# Shaping a minibinder for a Trichuris prefoldin subunit

This site on a prefoldin subunit from Trichuris poses a mixed chemical problem. A strand offers backbone hydrogen bonds, while nearby helices set nonpolar side chains among charged ones, so a binder must cover greasy surface without stranding charges away from water.

Target sequence: MPIFRLNAMGTNAEEELKKSFQHLQAQRLQTQQSVQQANALIQAQEKKLKKLSIIRSEVLCPIPKSNLFLGIGRMYIHTNEKEICRVLDDATELATNTLELLKTEKAAIEENFKKAEDSVREKIRLIKETSAS

Starting minibinder, 64 residues: MIEIAKSEYIRIYAAFGDDGSLSSLSFELFDEDGNLEFLIIAEGRFSEKEYRKILRVAEKLVED

This is the structural model for those sequences.
């Protein structure tokens, strides 16, 4: 009977689209979780950068410069303001590079989901065009 | 030693001499895993004006 073939083709196309939406919905939830995690890590790096900037610009200015020490592990090294600034600048560069990497990773996560959404929209458009014919 | 500021990434301690004046500051900076990354110690005799400025900086660090 042609009716069974038409119903099976219509049911299969409807089931295939439903599975595509269910997969997209699962991808949306996973993307939301990944973006939330990336945002938390970005905020942590931004807070670290702000504190390093405050220490470098505001803390070192008001303190006497004659007896400065830098602790590395369990060792204390007599040092000067120039060396402390170098260490703070190195920490700032590392945090800045980490922040840029996190922002790039977040953008890639968002783009991958956008591509998945666009793929499903294209499937809907093609199904509608086939049906209209 | 007295803790004058604490946040997730920075702790600041002050030590006072026998005359009650500020004699030492230490700054402990921590990484994302909570491990001490480096320590800065400043020793000397600090004026009340210098101490008040350091307290204002400590407030900025805690606000975040």
């Amino acid at each position: 009977m042609p009716i069974f073939r038409l119903n099976a083709m219509g049911t299969n196309a409807e089931e295939e689209l439903k599975k595509s939406f269910q997969h997209l919905q699962a991808q949306r939830l996973q993307t939301q979780q990944s973006v939330q995690q990336a945002n938390a890590l970005i905020q942590a790096q931004e807070k670290k950068l702000k504190k390093l900037s405050i220490i470098r610009s505001e803390v070192l200015c008001p303190i006497p410069k004659s007896n400065l020490f830098l602790g590395i592990g369990r060792m204390y090294i007599h040092t000067n303001e120039k060396e402390i600034c170098r260490v703070l600048d190195d920490a700032t560069e590392l945090a800045t590079n980490t922040l840029e990497l996190l922002k790039t990773e977040k953008a890639a996560i968002e783009e991958n989901f956008k591509k998945a959404e666009d793929s499903v929209r294209e499937k809907i458009r093609l199904i509608k065009e086939t049906s209209a014919s | 030693m007295i803790e004058i500021a604490k946040s997730e990434y920075i702790r600041i301690y002050a030590a006072f001499g026998d005359d009650g004046s500020l004699s030492s500051l230490s700054f402990e900076l921590f990484d994302e895993d909570g491990n001490l990354e480096f320590l800065i110690i400043a020793e000397g005799r600090f004026s009340e004006k210098e101490y008040r400025k350091i307290l204002r900086v400590a407030e900025k660090l805690v606000e975040d």

All structures and outcomes here are computed predictions, and no binding was measured. Each variant is made from, and compared with, the current lead, which at first is the starting design. Target residues are always marked as such, and all others belong to the binder.

## The pairing strand, its sheet and nearby loops

Problem 1. Binder strand 4 pairs with the target's strand. What does Ala42Leu do there?

Solution. Predicted affinity is higher, and the variant becomes the current lead. Alanine only grazes the target, whereas leucine packs against target Val59, Lys65 and Leu68, probably filling a largely nonpolar gap. Neighboring Glu43 gains a backbone hydrogen bond with target Ser66.

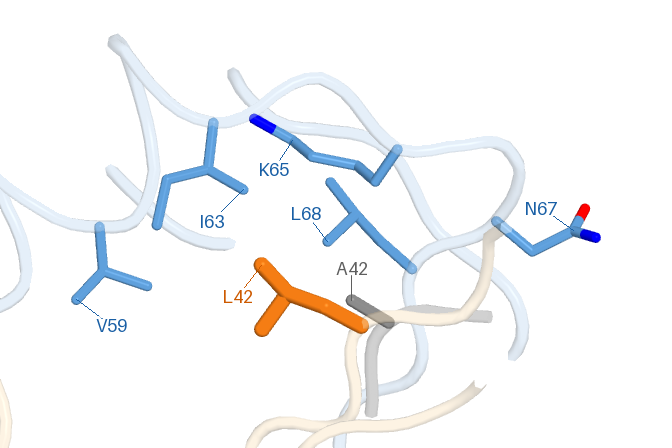
Ala42Leu, with the old side chain in gray, the new one in orange, and target Val59, Ile63, Lys65, Asn67 and Leu68 in blue. These views use one predicted model apiece and draw its polar contacts as dashes; some don't hold up in repeat predictions, and the text doesn't count them.

Problem 2. How do the loop replacements Tyr9Ile + Arg45Asn fare?

Solution. The pair is predicted to improve binding and is carried forward. Tyr9 rests on target Lys51, while Ile9 also reaches target Lys47 and Lys48, plausibly along their hydrocarbon stems. Position 45 makes no lasting contact either way. Ile9 is thus the likelier contributor, though neither replacement is tested alone.

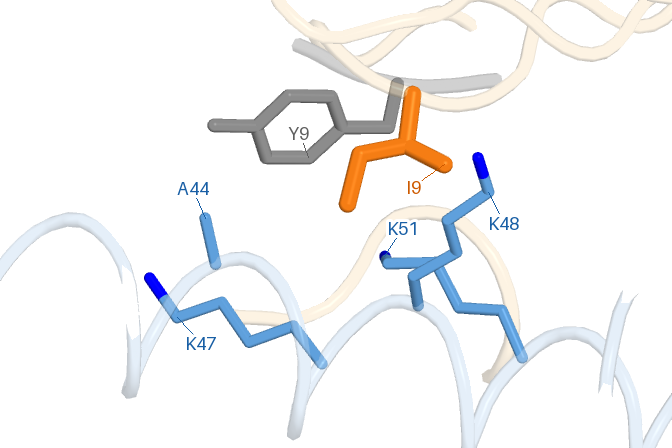
Tyr9Ile beside target Ala44, Lys47, Lys48 and Lys51.

Problem 3. What follows from Phe27Tyr + Leu29Glu in strand 3?

Solution. Predicted affinity is far lower, so the current lead stays. Residue 27 shifts from target Val59 to target Ile55. Residue 29 trades packing with target Leu52 and Ile55 for a salt bridge to target Lys51, and Ile9 loses its lysine contacts. Added polarity probably suits this nonpolar patch poorly, but the replacements' effects cannot be separated.

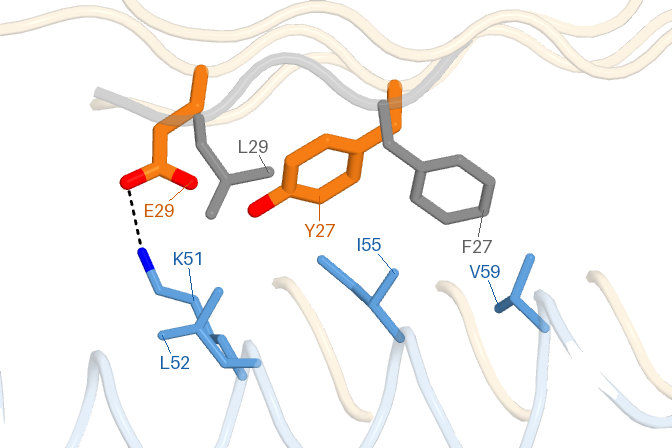
Phe27Tyr + Leu29Glu with target Lys51, Leu52, Ile55 and Val59.

Problem 4. Phe46Tyr adds a hydroxyl in the loop after strand 4. What is the effect?

Solution. The variant outperforms the current lead in silico and takes its place. The ring keeps target Ile63, moves from target Lys65 to target Pro64, and hydrogen-bonds to that proline's backbone. The hydroxyl seems to anchor the loop while the ring preserves nonpolar packing.

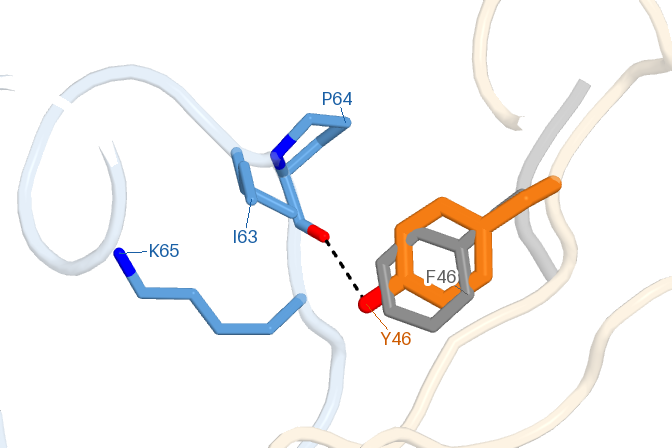
Phe46Tyr beside target Ile63, Pro64 and Lys65.

Problem 5. Ser7Ala removes a hydroxyl from another loop. How does it compare?

Solution. It is computed to be unfavorable and is dropped. Serine brushes target Lys51, while alanine has no stable contact. Ile9 also loses target Lys47, and Phe38 loses target Leu70, so serine may act indirectly by shaping the loop.

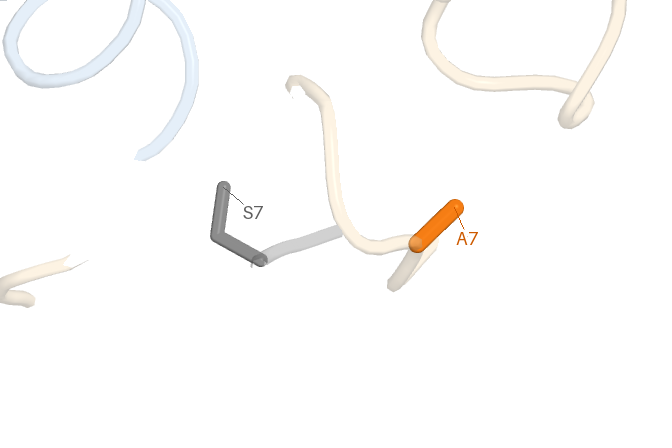
Ser7Ala, with the old binder overlaid on the new pose and no target residue near enough to draw.

Problem 6. What about Leu39Met + Gly44Ile, in strand 4 and the following loop?

Solution. The pair underperforms in silico and is not kept. Met39 retains the backbone hydrogen bond with target Gly71 but loses target Tyr76. Gly44 skims target Ser66, and Ile44 only skims target Ile63 through Ser66, while Tyr46 loses its packing and hydrogen bond. Bulk at position 44 may distort the loop, although either replacement could be responsible.

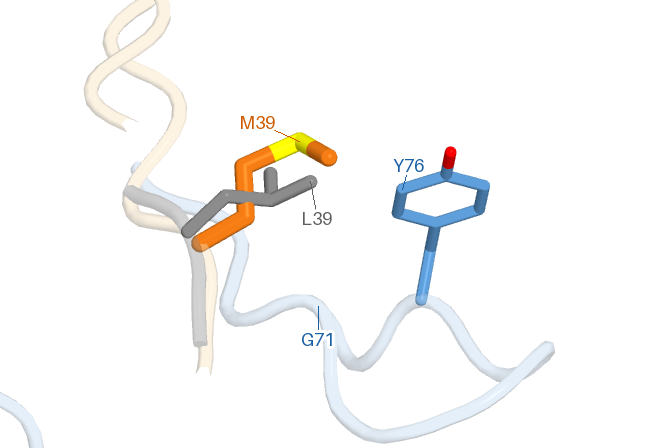
Leu39Met with target Gly71 and Tyr76.

## Along the target's helices and strand edge

Problem 7. Lys60Glu reverses a charge on the binder's helix. What happens?

Solution. Predicted affinity is about the same, and the current lead stays. Packing against target Ile54 persists, but a salt bridge with target Glu58 gives way to neighboring like charges. The contacts do not explain why this is tolerated.

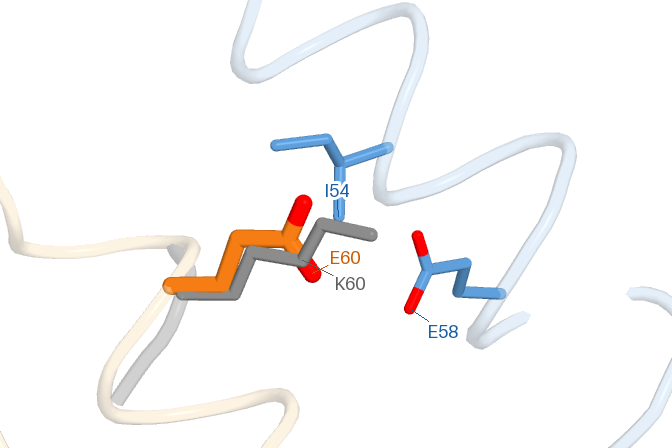
Lys60Glu beside target Ile54 and Glu58.

Problem 8. How does the loop replacement Ile9Asp fare?

Solution. It is predicted to impair binding, so isoleucine stays. Aspartate forms a salt bridge with target Lys51 but gives up target Lys47 and Lys48, and Phe38 loses target Leu70 and Val87. Nonpolar contact across the lysines appears more valuable here than a charge pair.

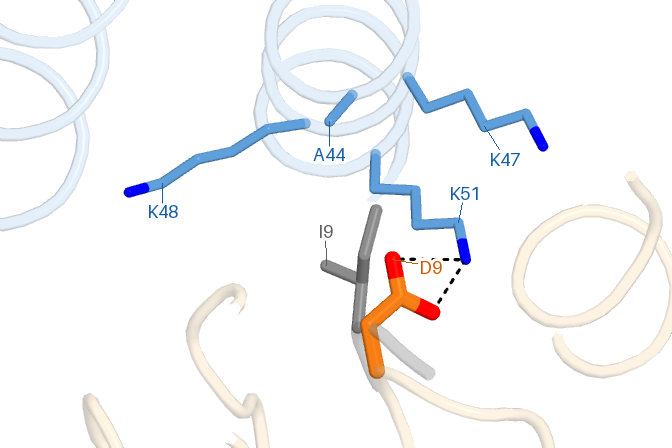
Ile9Asp among target Ala44, Lys47, Lys48 and Lys51.

Problem 9. What does Leu36Phe do just before strand 4?

Solution. It is computed to be neutral and is not adopted. Leucine has no persistent contact, whereas phenylalanine lies against target Gly71. Ile9 meanwhile loses target Lys47, which may offset the gain.

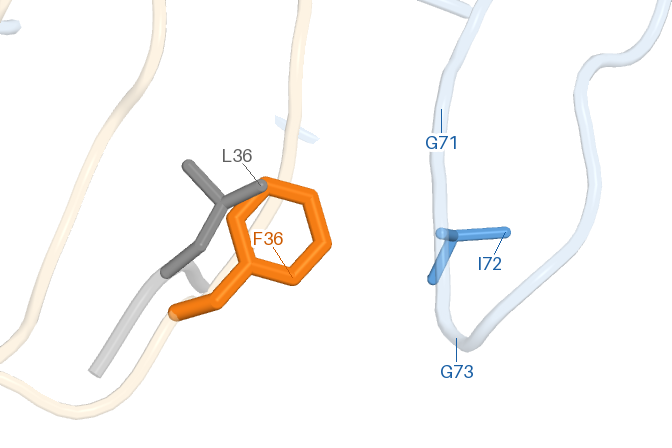
Leu36Phe near target Gly71, Ile72 and Gly73.

Problem 10. Glu37Arg reverses a charge in strand 4. What happens?

Solution. The variant underperforms by a wide margin in silico and is discarded. Arginine gains a backbone hydrogen bond with target Gly71 but forfeits the salt bridge to target Lys48, which pairs with Glu32 instead. A positive side chain probably fits poorly beside this lysine-rich helix.

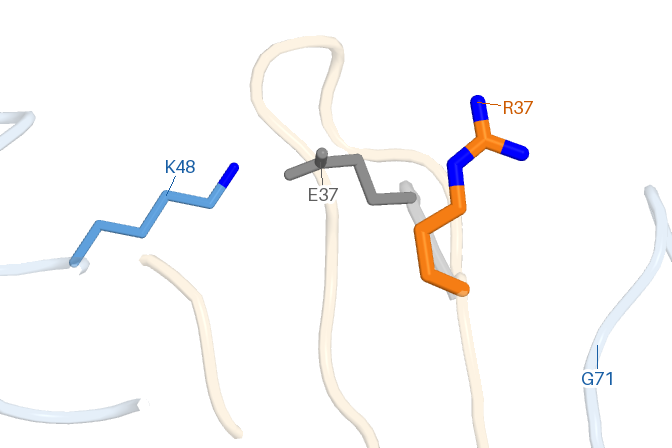
Edit Glu37Arg with target Lys48 and Gly71.

Problem 11. What comes of enlarging a helix residue with Val57Leu?

Solution. Predicted affinity hardly moves, and valine stays. Leucine keeps target Glu58 and adds target Val59, but the extra contact brings no evident benefit.

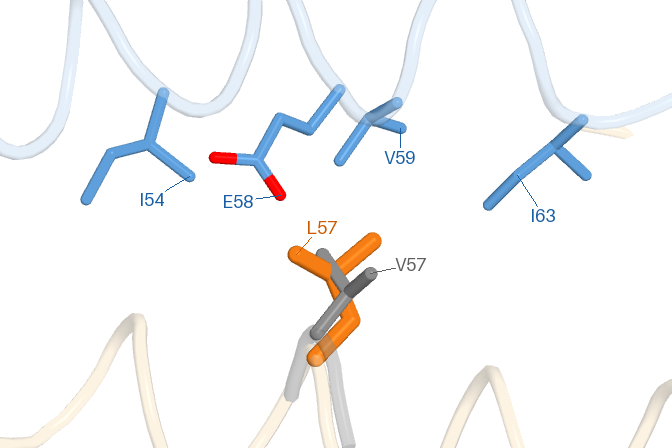
Val57Leu facing target Ile54, Glu58, Val59 and Ile63.

Problem 12. How does Asp64Glu, at the binder's C-terminus, compare?

Solution. It matches the current lead in silico and is set aside. Aspartate touches target Lys47 and forms a salt bridge with target Lys51, while glutamate bridges to target Lys47 instead. One charge pair apparently substitutes for the other.

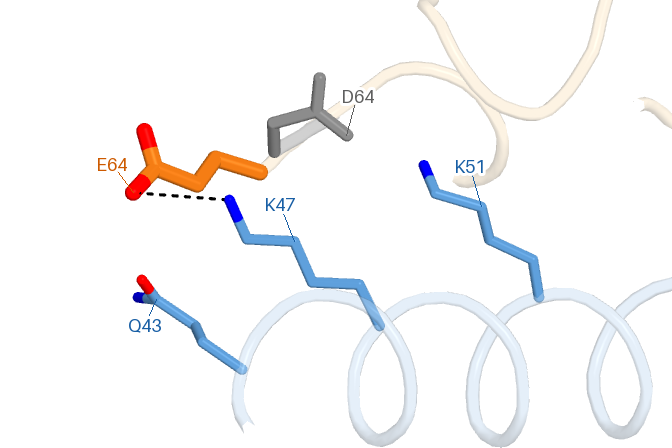
Asp64Glu near target Gln43, Lys47 and Lys51.

## Where the binder's sheet and helix flank the target

Problem 13. What results from Leu39Met + Glu50Thr, in strand 4 and the helix?

Solution. The pair is computed to be neutral and is not kept. Met39 preserves leucine's contacts with target Gly71 and Tyr76, while Thr50 loses a faint contact with target Pro64. Methionine seems tolerable, which shifts suspicion in Problem 6 toward Gly44Ile.

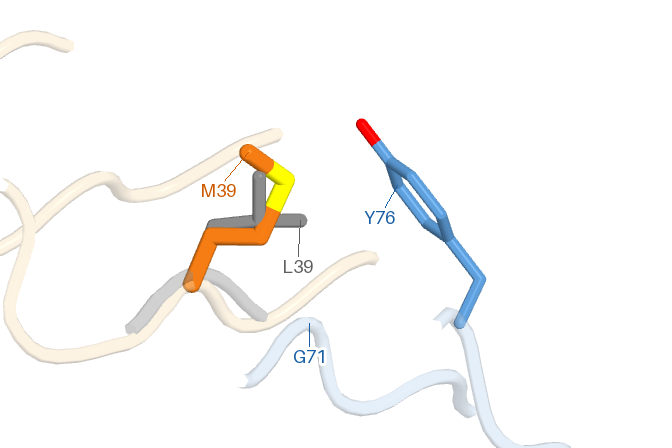
Leu39Met beside target Gly71 and Tyr76.

Problem 14. Phe27Leu removes a ring from strand 3. What is the effect?

Solution. Predicted binding is essentially unchanged, so phenylalanine stays. Leucine keeps target Val59 and also reaches target Ile55, suggesting that a nonpolar side chain serves here without being aromatic.

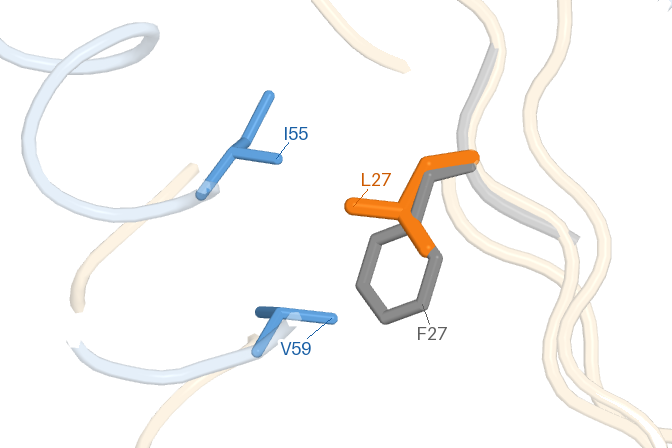
Phe27Leu against target Ile55 and Val59.

Problem 15. How does the loop and helix combination Gly44Ile + Val57Leu fare?

Solution. Predicted affinity is lower, and the pair is dropped. Ile44 now rests on target Lys65 and Leu57 adds target Val59, but Tyr46 again loses its hydrogen bond to target Pro64. Since Val57Leu alone is neutral, Gly44Ile is the likely cause. Glycine may permit a backbone shape that positions Tyr46.

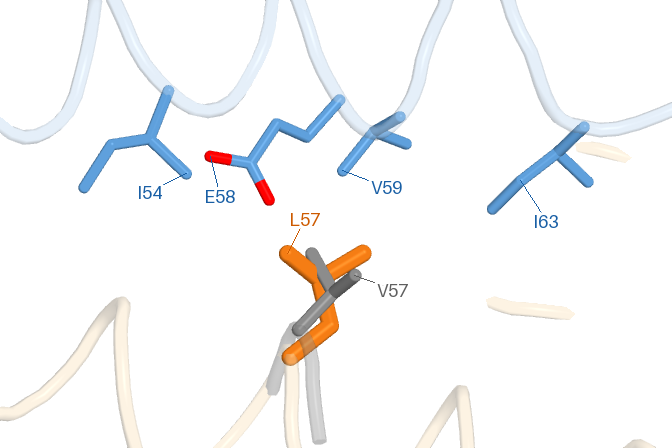
Val57Leu with target Ile54, Glu58, Val59 and Ile63.

Problem 16. What about Ala5Ser + Glu50Thr, in strand 1 and the helix?

Solution. The combination is computed to be unfavorable and is not adopted. Residue 5 has no stable target contact in either form, and residue 50 merely brushes target Ile63 instead of target Pro64. Glu43 loses a hydrogen bond to target Asn67, but that also happens in neutral variants, so the contacts leave this outcome unexplained.

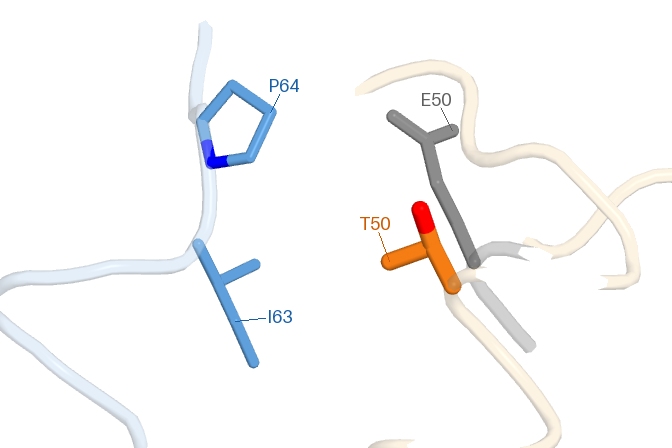
Glu50Thr near target Ile63 and Pro64.

## Around target Lys48

Problem 17. What does Glu37Met, an uncharged replacement in strand 4, do?

Solution. It is predicted to impair binding, and glutamate stays. Methionine only grazes target Lys48 and Ala91, and Glu32 again takes over the salt bridge. Together with Glu37Arg, this suggests that removing the negative charge is costly and reversing it more so.

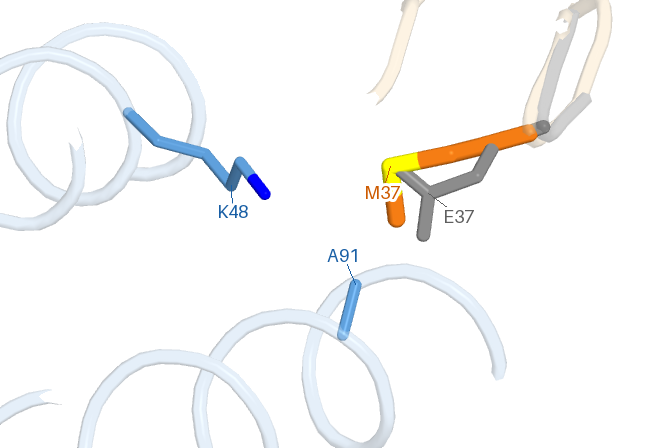
Glu37Met with target Lys48 and Ala91.

Problem 18. How does Phe27Leu + Glu32Phe, in strand 3 and the next loop, compare?

Solution. It performs about equally in silico, and the current lead stays. Leu27 contacts target Ile55 instead of target Val59. Residue 32 exchanges a hydrogen bond to target Gln45 for packing with target Ala44 and Lys48. Ile9 and Leu29 lose some packing, so gains and losses may cancel.

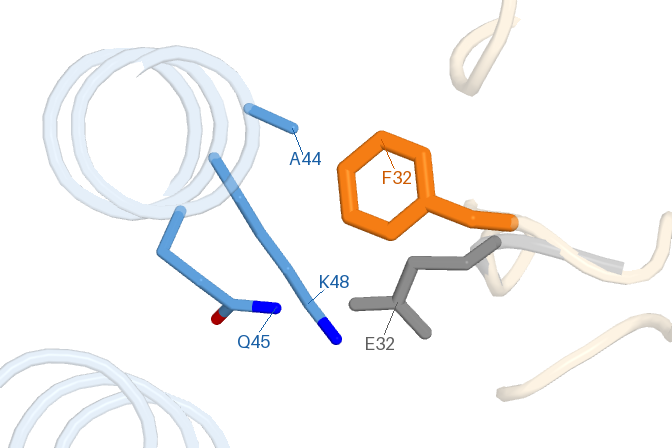
Glu32Phe beside target Ala44, Gln45 and Lys48.

## The whole interface

The best design overall is the variant from Problem 4, carrying Tyr9Ile + Ala42Leu + Arg45Asn + Phe46Tyr. It far outperforms the starting design in silico, and its interface is predicted with confidence.

Its sequence: MIEIAKSEIIRIYAAFGDDGSLSSLSFELFDEDGNLEFLIILEGNYSEKEYRKILRVAEKLVED

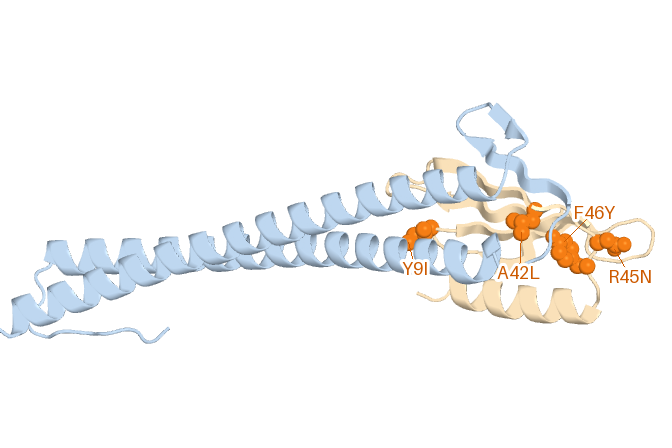
The final complex, with the target in pale blue, the binder in pale orange, and side chains that differ from the start as orange spheres.

The predictions favor a binder that pairs its backbone with target Gly71, Phe69, Asn67 and Ser66 through positions 39, 41 and 43, supported by nonpolar side chains at 38 through 42. Leucine is preferred to alanine at 42, and tyrosine to phenylalanine at 46, where the hydroxyl can reach the target's backbone. The target's lysines are best met by isoleucine at 9 and glutamate at 37. Position 27 accepts phenylalanine or leucine, and the replacements tried at 36, 57, 60 and 64 make little difference.

The predictions disfavor aspartate at 9, alanine at 7 and probably bulk at 44. The largest predicted losses come from a positive charge at 37 and from making 27 and 29 more polar together. On this surface, a new salt bridge appears to be poor compensation for lost nonpolar packing.